The target is the ribonuclease P protein component from Desulfobulbaceae.

Target sequence: MGRFAFAKAQRLRTNAEFARVYRLGRRLRGDNFALIVLPNGGEHSRLGISVQRKTGNAVRRNRIKRLVREAFRQNPSLLSTPSDLVCTVRPGIALDSLAALQAGMARLISG

Starting binder sequence: QLGLELNLREGDERENAQDLYHYIFELTEEVGVSEEVIREVLSAAEAIASSSPKELYAFARRAEEFALANRLQ

Every structure and effect described here comes from computational prediction rather than measurement.

## Design 1: binder position 8

The mutation p.Leu8Glu is expected to reduce affinity sharply. In the starting design, which serves as the template, Leu8 lies in the binder's N-terminal loop and only grazes target Arg53. Glutamate might seem a natural partner for an arginine, but the mutant cannot be placed on the target with confidence. So marginal a contact does not explain the loss, and the template is kept.

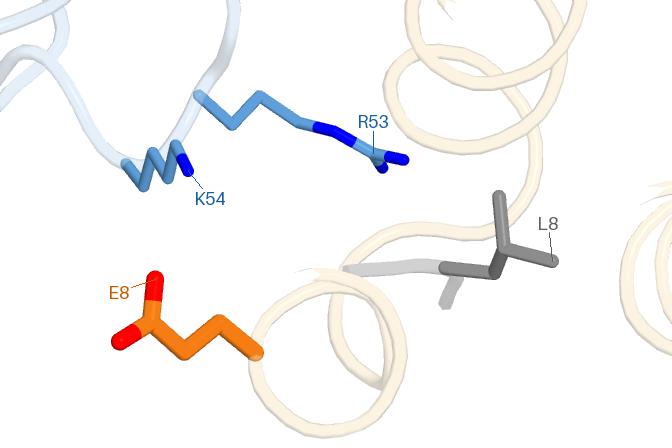
Site of p.Leu8Glu near target Arg53 and Lys54, with the variant overlaid on the template's pose (old side chain gray, new side chain orange, target residues blue). Dashes in these pictures mark polar contacts in a single prediction; the text counts only contacts that most of the models share.

## Design 2: binder position 21

With p.Tyr21Val, predicted affinity falls steeply. Tyr21, on the binder's first helix, rests against Asn15, Ala19 and Tyr22 of a target helix. The valine mutant yields no reliable binding mode. A short, branched side chain probably cannot span the surface that the aromatic ring covers, so Tyr21 stays.

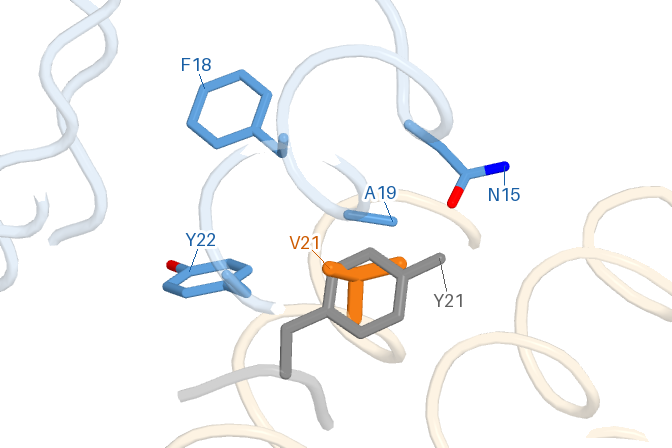
Close-up of p.Tyr21Val with target Asn15, Phe18, Ala19 and Tyr22.

## Design 3: binder position 14

A large reduction in affinity is expected from p.Arg14Gly. Arg14, on the first helix, donates a hydrogen bond to the backbone of target Arg13, and the mutant's position on the target is uncertain. Glycine removes the donor and also tends to destabilize helices, so either effect could contribute. The mutation is not retained.

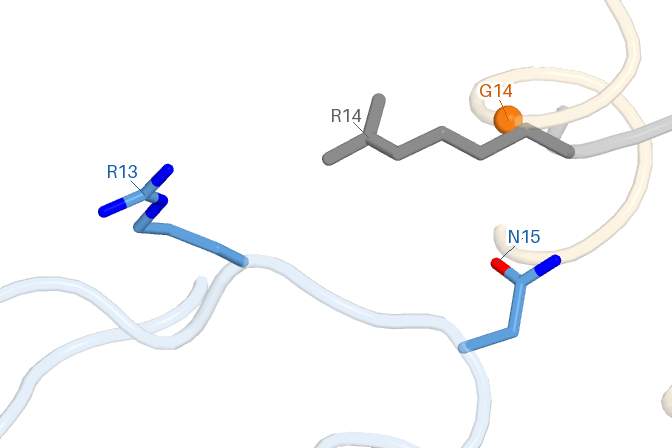
Close-up of p.Arg14Gly with target Arg13 and Asn15.

## Design 4: binder position 21

The mutation p.Tyr21Thr is expected to lower affinity greatly, and no dependable complex is obtained. Threonine shares tyrosine's hydroxyl group but has the size and shape of valine. The two substitutions together suggest that the binder needs the reach and broad face of the ring against target Asn15, Ala19 and Tyr22. The template is unchanged.

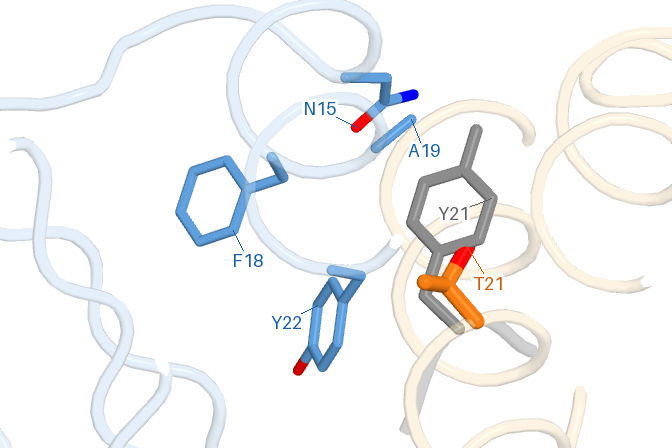
Site of p.Tyr21Thr beside target Asn15, Phe18, Ala19 and Tyr22, with the variant overlaid on the template's pose.

## Design 5: binder position 12

For p.Asp12Ala, the prediction is a severe loss of affinity. Asp12, in the loop preceding the first helix, forms a salt bridge with target Arg53, as does binder Asp19. The alanine mutant has no well-defined placement. Removing one carboxylate plausibly weakens the acidic cluster that holds this arginine, and Asp12 is kept.

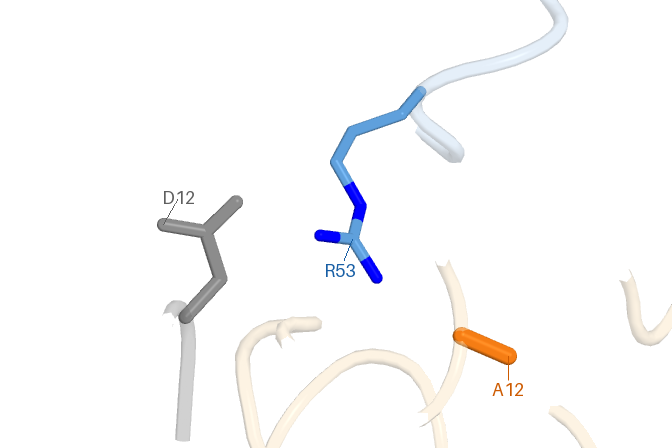
Site of p.Asp12Ala beside target Arg53, with the variant overlaid on the template's pose.

## Design 6: binder position 9

Introducing p.Arg9Tyr is expected to reduce affinity substantially. Binder loop residue Arg9 lies close to target Arg53, an apparently unfavorable pairing of positive charges. Tyrosine removes that pairing, yet the mutant cannot be positioned reliably. The loop may accommodate a bulky ring poorly, although the contacts do not establish this. The template stands.

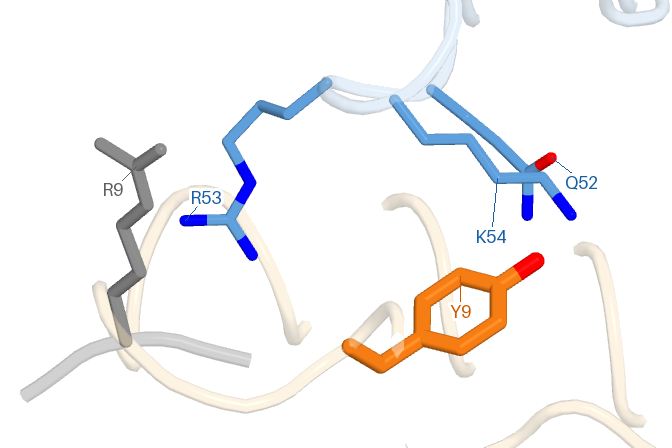
Site of p.Arg9Tyr near target Gln52, Arg53 and Lys54, with the variant overlaid on the template's pose.

## Design 7: binder position 7

Affinity is expected to drop markedly with p.Asn7Tyr. Asn7 makes a hydrogen bond to target Arg53 through its backbone, which tyrosine could in principle preserve, but no trustworthy complex emerges. Asparagine readily adopts turn conformations that are less accessible to most residues, so the mutation may alter the shape of the loop. Asn7 remains.

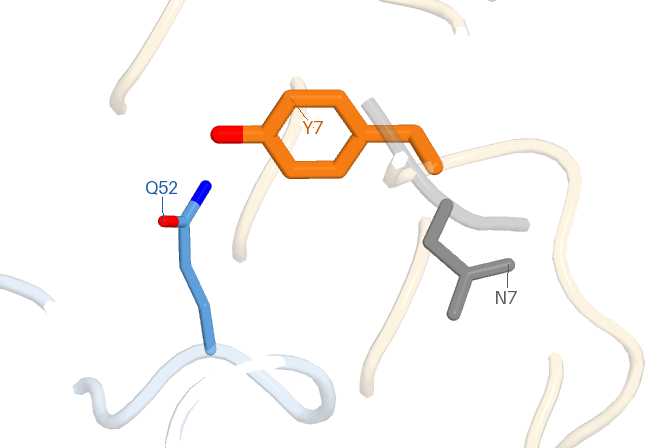
Site of p.Asn7Tyr near target Gln52, with the variant overlaid on the template's pose.

## Design 8: binder position 22

The mutation p.His22Ile brings a large decrease in predicted affinity. From the first helix, His22 hydrogen-bonds to target Ser50 and lies against Gln52 and Thr88. The mutant's binding mode is unresolved. Isoleucine has neither a flat ring nor side-chain hydrogen-bonding groups, and so is probably ill suited to this polar patch. It is not adopted.

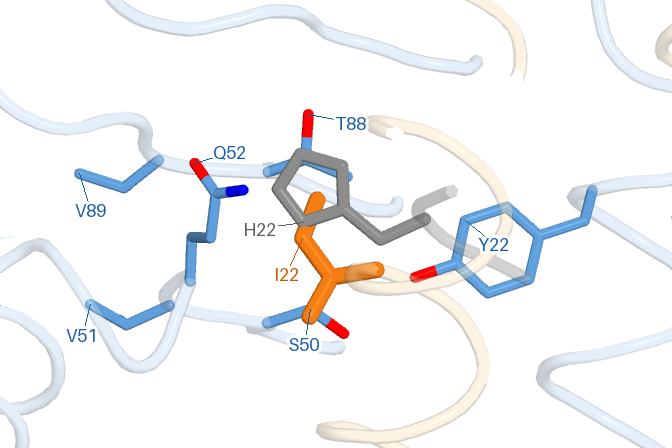
Close-up of p.His22Ile with target Tyr22, Ser50, Val51, Gln52, Thr88 and Val89.

## Design 9: binder position 42

The mutation p.Leu42Phe is expected to enhance affinity greatly. Position 42, on the binder's second helix, contacts target Tyr22 and Arg23 both before and after the change. The larger, flat ring probably fits better against this aromatic residue and the long arginine side chain.

Elsewhere, binder Phe25 gains a contact with target Thr88, and binder Arg39 with target Leu24. Binder Glu5 loses its packing against target Lys54, while the hydrogen bonds from binder Arg14 to target Arg13 and from binder Asn16 to target Arg53 disappear. The improved packing appears to outweigh these losses, and this design becomes the template.

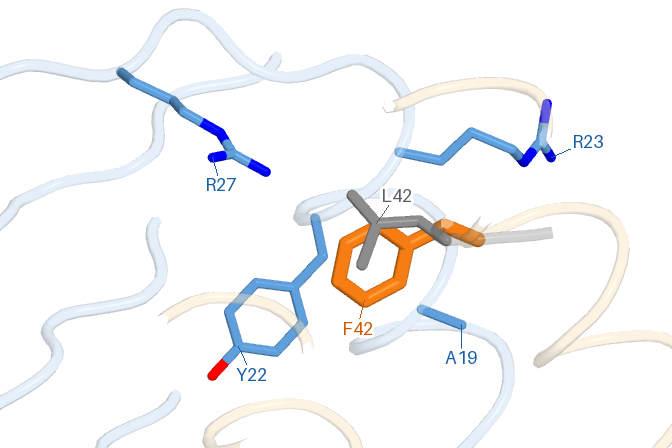
Close-up of p.Leu42Phe with target Ala19, Tyr22, Arg23 and Arg27.

## Design 10: binder position 43

Little change in affinity is expected from p.Ser43Arg. Ser43, on the second helix, makes only glancing contact with target Arg23, and arginine places a second positive charge nearby. Any repulsion seems minor, perhaps because a flexible side chain at the edge of the interface can turn toward solvent. The template keeps Ser43.

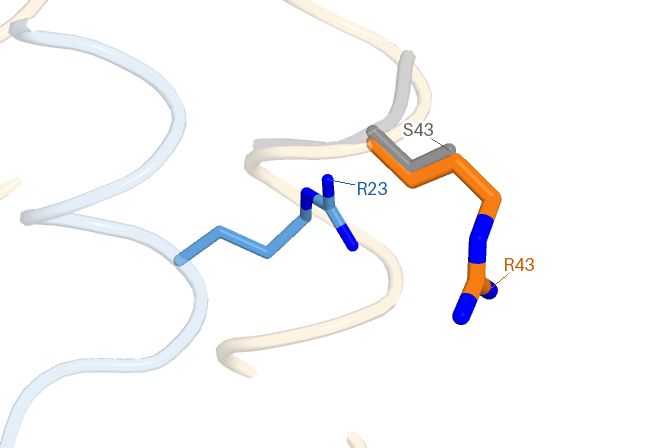
Close-up of p.Ser43Arg with target Arg23.

## Design 11: binder position 26

With p.Glu26Phe, affinity is expected to decline sharply. Glu26, on the first helix, both rests against target Arg90 and forms a salt bridge with it. Phenylalanine still touches Arg90 and also reaches target Gln52, but cannot pair with the charge. A rigid, nonpolar ring may be a poor match for these polar surroundings despite the added contact. Glu26 is retained.

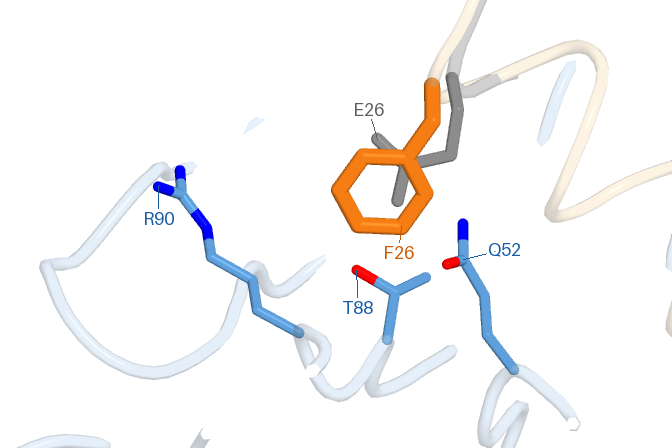
Close-up of p.Glu26Phe with target Gln52, Thr88 and Arg90.

## Design 12: binder position 18

The mutation p.Gln18Thr is expected to reduce affinity. In the template, Gln18 on the first helix hydrogen-bonds to target Asn15 and lies against target Phe18. Threonine keeps the Phe18 contact but loses the hydrogen bond, presumably because it is too short to reach both partners. The mutation is not carried forward.

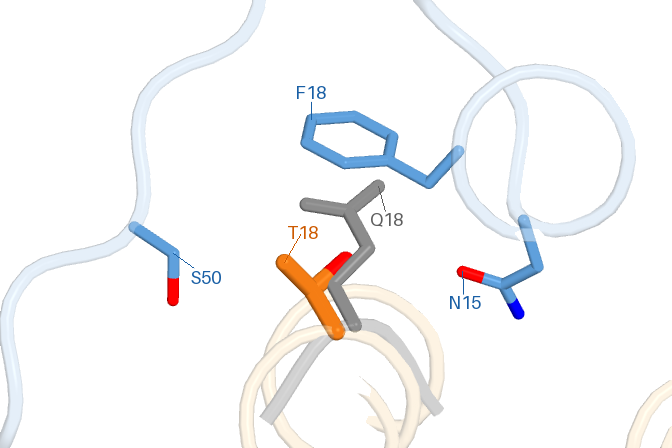
Close-up of p.Gln18Thr with target Asn15, Phe18 and Ser50.

## Design 13: binder position 4

Enhanced affinity is expected for p.Leu4Phe. Leu4, in the N-terminal loop, merely brushes target Gln52, whereas phenylalanine settles against target Arg90. Aromatic rings associate well with arginine side chains, and this contact may help to anchor the loop. Binder Glu5 also regains its packing against target Lys54, and binder Arg14 its hydrogen bond to the backbone of target Arg13. This design, carrying p.Leu4Phe/p.Leu42Phe, becomes the template.

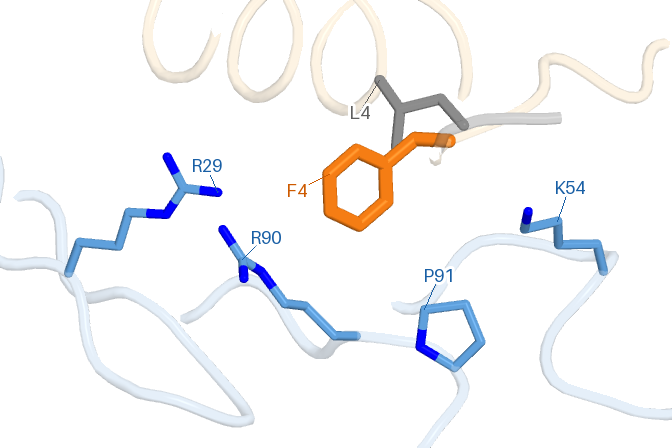
Site of p.Leu4Phe among target Arg29, Lys54, Arg90 and Pro91, with the earlier binder overlaid on the new pose.

## Design 14: binder position 26

The mutation p.Glu26Lys leaves predicted affinity essentially unchanged. The salt bridge with target Arg90 is lost, and the lysine sits near the similarly charged target Lys54. New contacts from binder Tyr21 to target Phe18 and from binder Glu46 to target Ala16 may compensate.

The salt bridge is therefore dispensable in this template, which suggests that p.Glu26Phe suffers from more than the loss of negative charge. The position may simply prefer a flexible, polar side chain, although the two mutations are made in different templates. Glu26 stays.

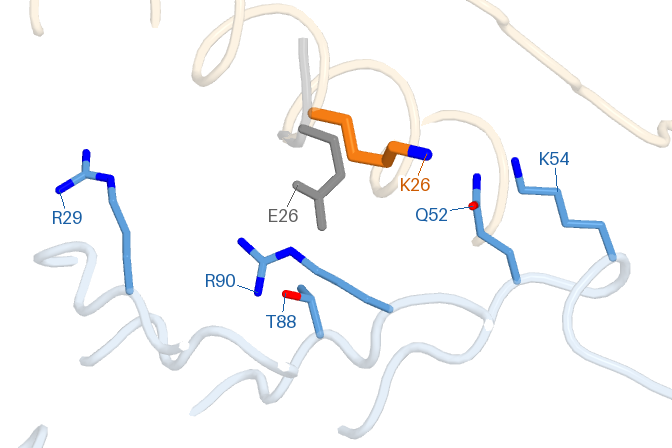
Close-up of p.Glu26Lys with target Arg29, Gln52, Lys54, Thr88 and Arg90.

## Design 15: binder position 14

A reduction in affinity is expected with p.Arg14Tyr. The hydrogen bond to the backbone of target Arg13 is lost, and tyrosine finds no consistent partner on the target. Binder Arg9 also no longer lies close to target Arg53, hinting at a shift in the loop. Together with p.Arg14Gly, this points to a preference for a long, flexible donor, though design 9 shows that the bond itself is not indispensable. The template is kept.

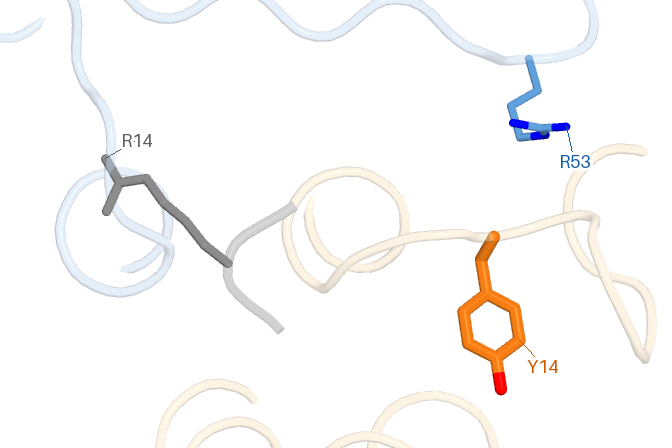
Site of p.Arg14Tyr with target Arg53, with the earlier binder overlaid on the new pose.

## Design 16: binder position 9

The mutation p.Arg9Ser is expected to have no appreciable effect on affinity. In the template, Arg9 rests against target Arg53 despite their matching charges, while serine hardly reaches it. Lost packing and relieved repulsion may roughly cancel. Arginine is thus not required here, and the loss with p.Arg9Tyr more likely reflects the ring or the earlier template. The mutation is not adopted.

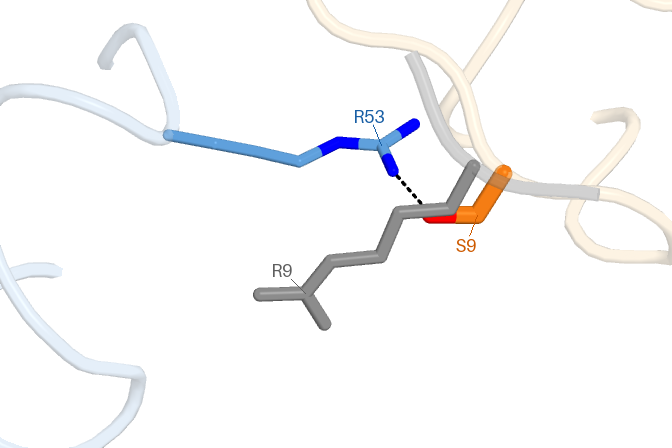
Close-up of p.Arg9Ser with target Arg53.

## Final design and interface requirements

The best design overall is design 13, p.Leu4Phe/p.Leu42Phe. Its interface is modelled with confidence, and it is expected to have much higher affinity than the starting binder.

Final binder sequence: QLGFELNLREGDERENAQDLYHYIFELTEEVGVSEEVIREVFSAAEAIASSSPKELYAFARRAEEFALANRLQ

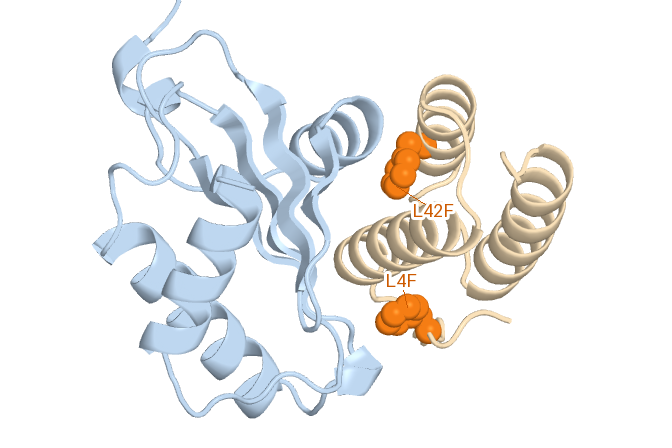
The final complex, with the target in pale blue, the binder in pale orange and the side chains introduced by p.Leu4Phe/p.Leu42Phe as orange spheres.

The predictions favor aromatic packing around target Tyr22. Binder Phe42 covers Tyr22 and Arg23, while binder Tyr21 spans Asn15, Ala19 and Tyr22. Binder Phe25, which is not mutated in any design, links Tyr22 to the target strand residues Arg27, Ala34, Ile36 and Thr88. A further ring at binder position 4 is favored against target Arg90.

Around this packing, the predictions favor specific polar side chains on the binder: His22 for target Ser50, Gln18 for target Asn15, Arg14 for the backbone of target Arg13, and Asp12 for target Arg53. Binder Glu15 and Asp19 also pair with Arg53, and Glu29 and Glu46 with target Arg27 and Arg23, respectively, though their contributions are untested. Charge matters less at binder positions 9, 26 and 43, where serine, lysine and arginine, respectively, are tolerated without predicted gain.

The predictions disfavor short, branched side chains at binder positions 18, 21 and 22, alanine at 12, glycine at 14 and glutamate at 8. Aromatic residues help only at particular sites, and those tried at positions 7, 9, 14 and 26 are all expected to reduce affinity.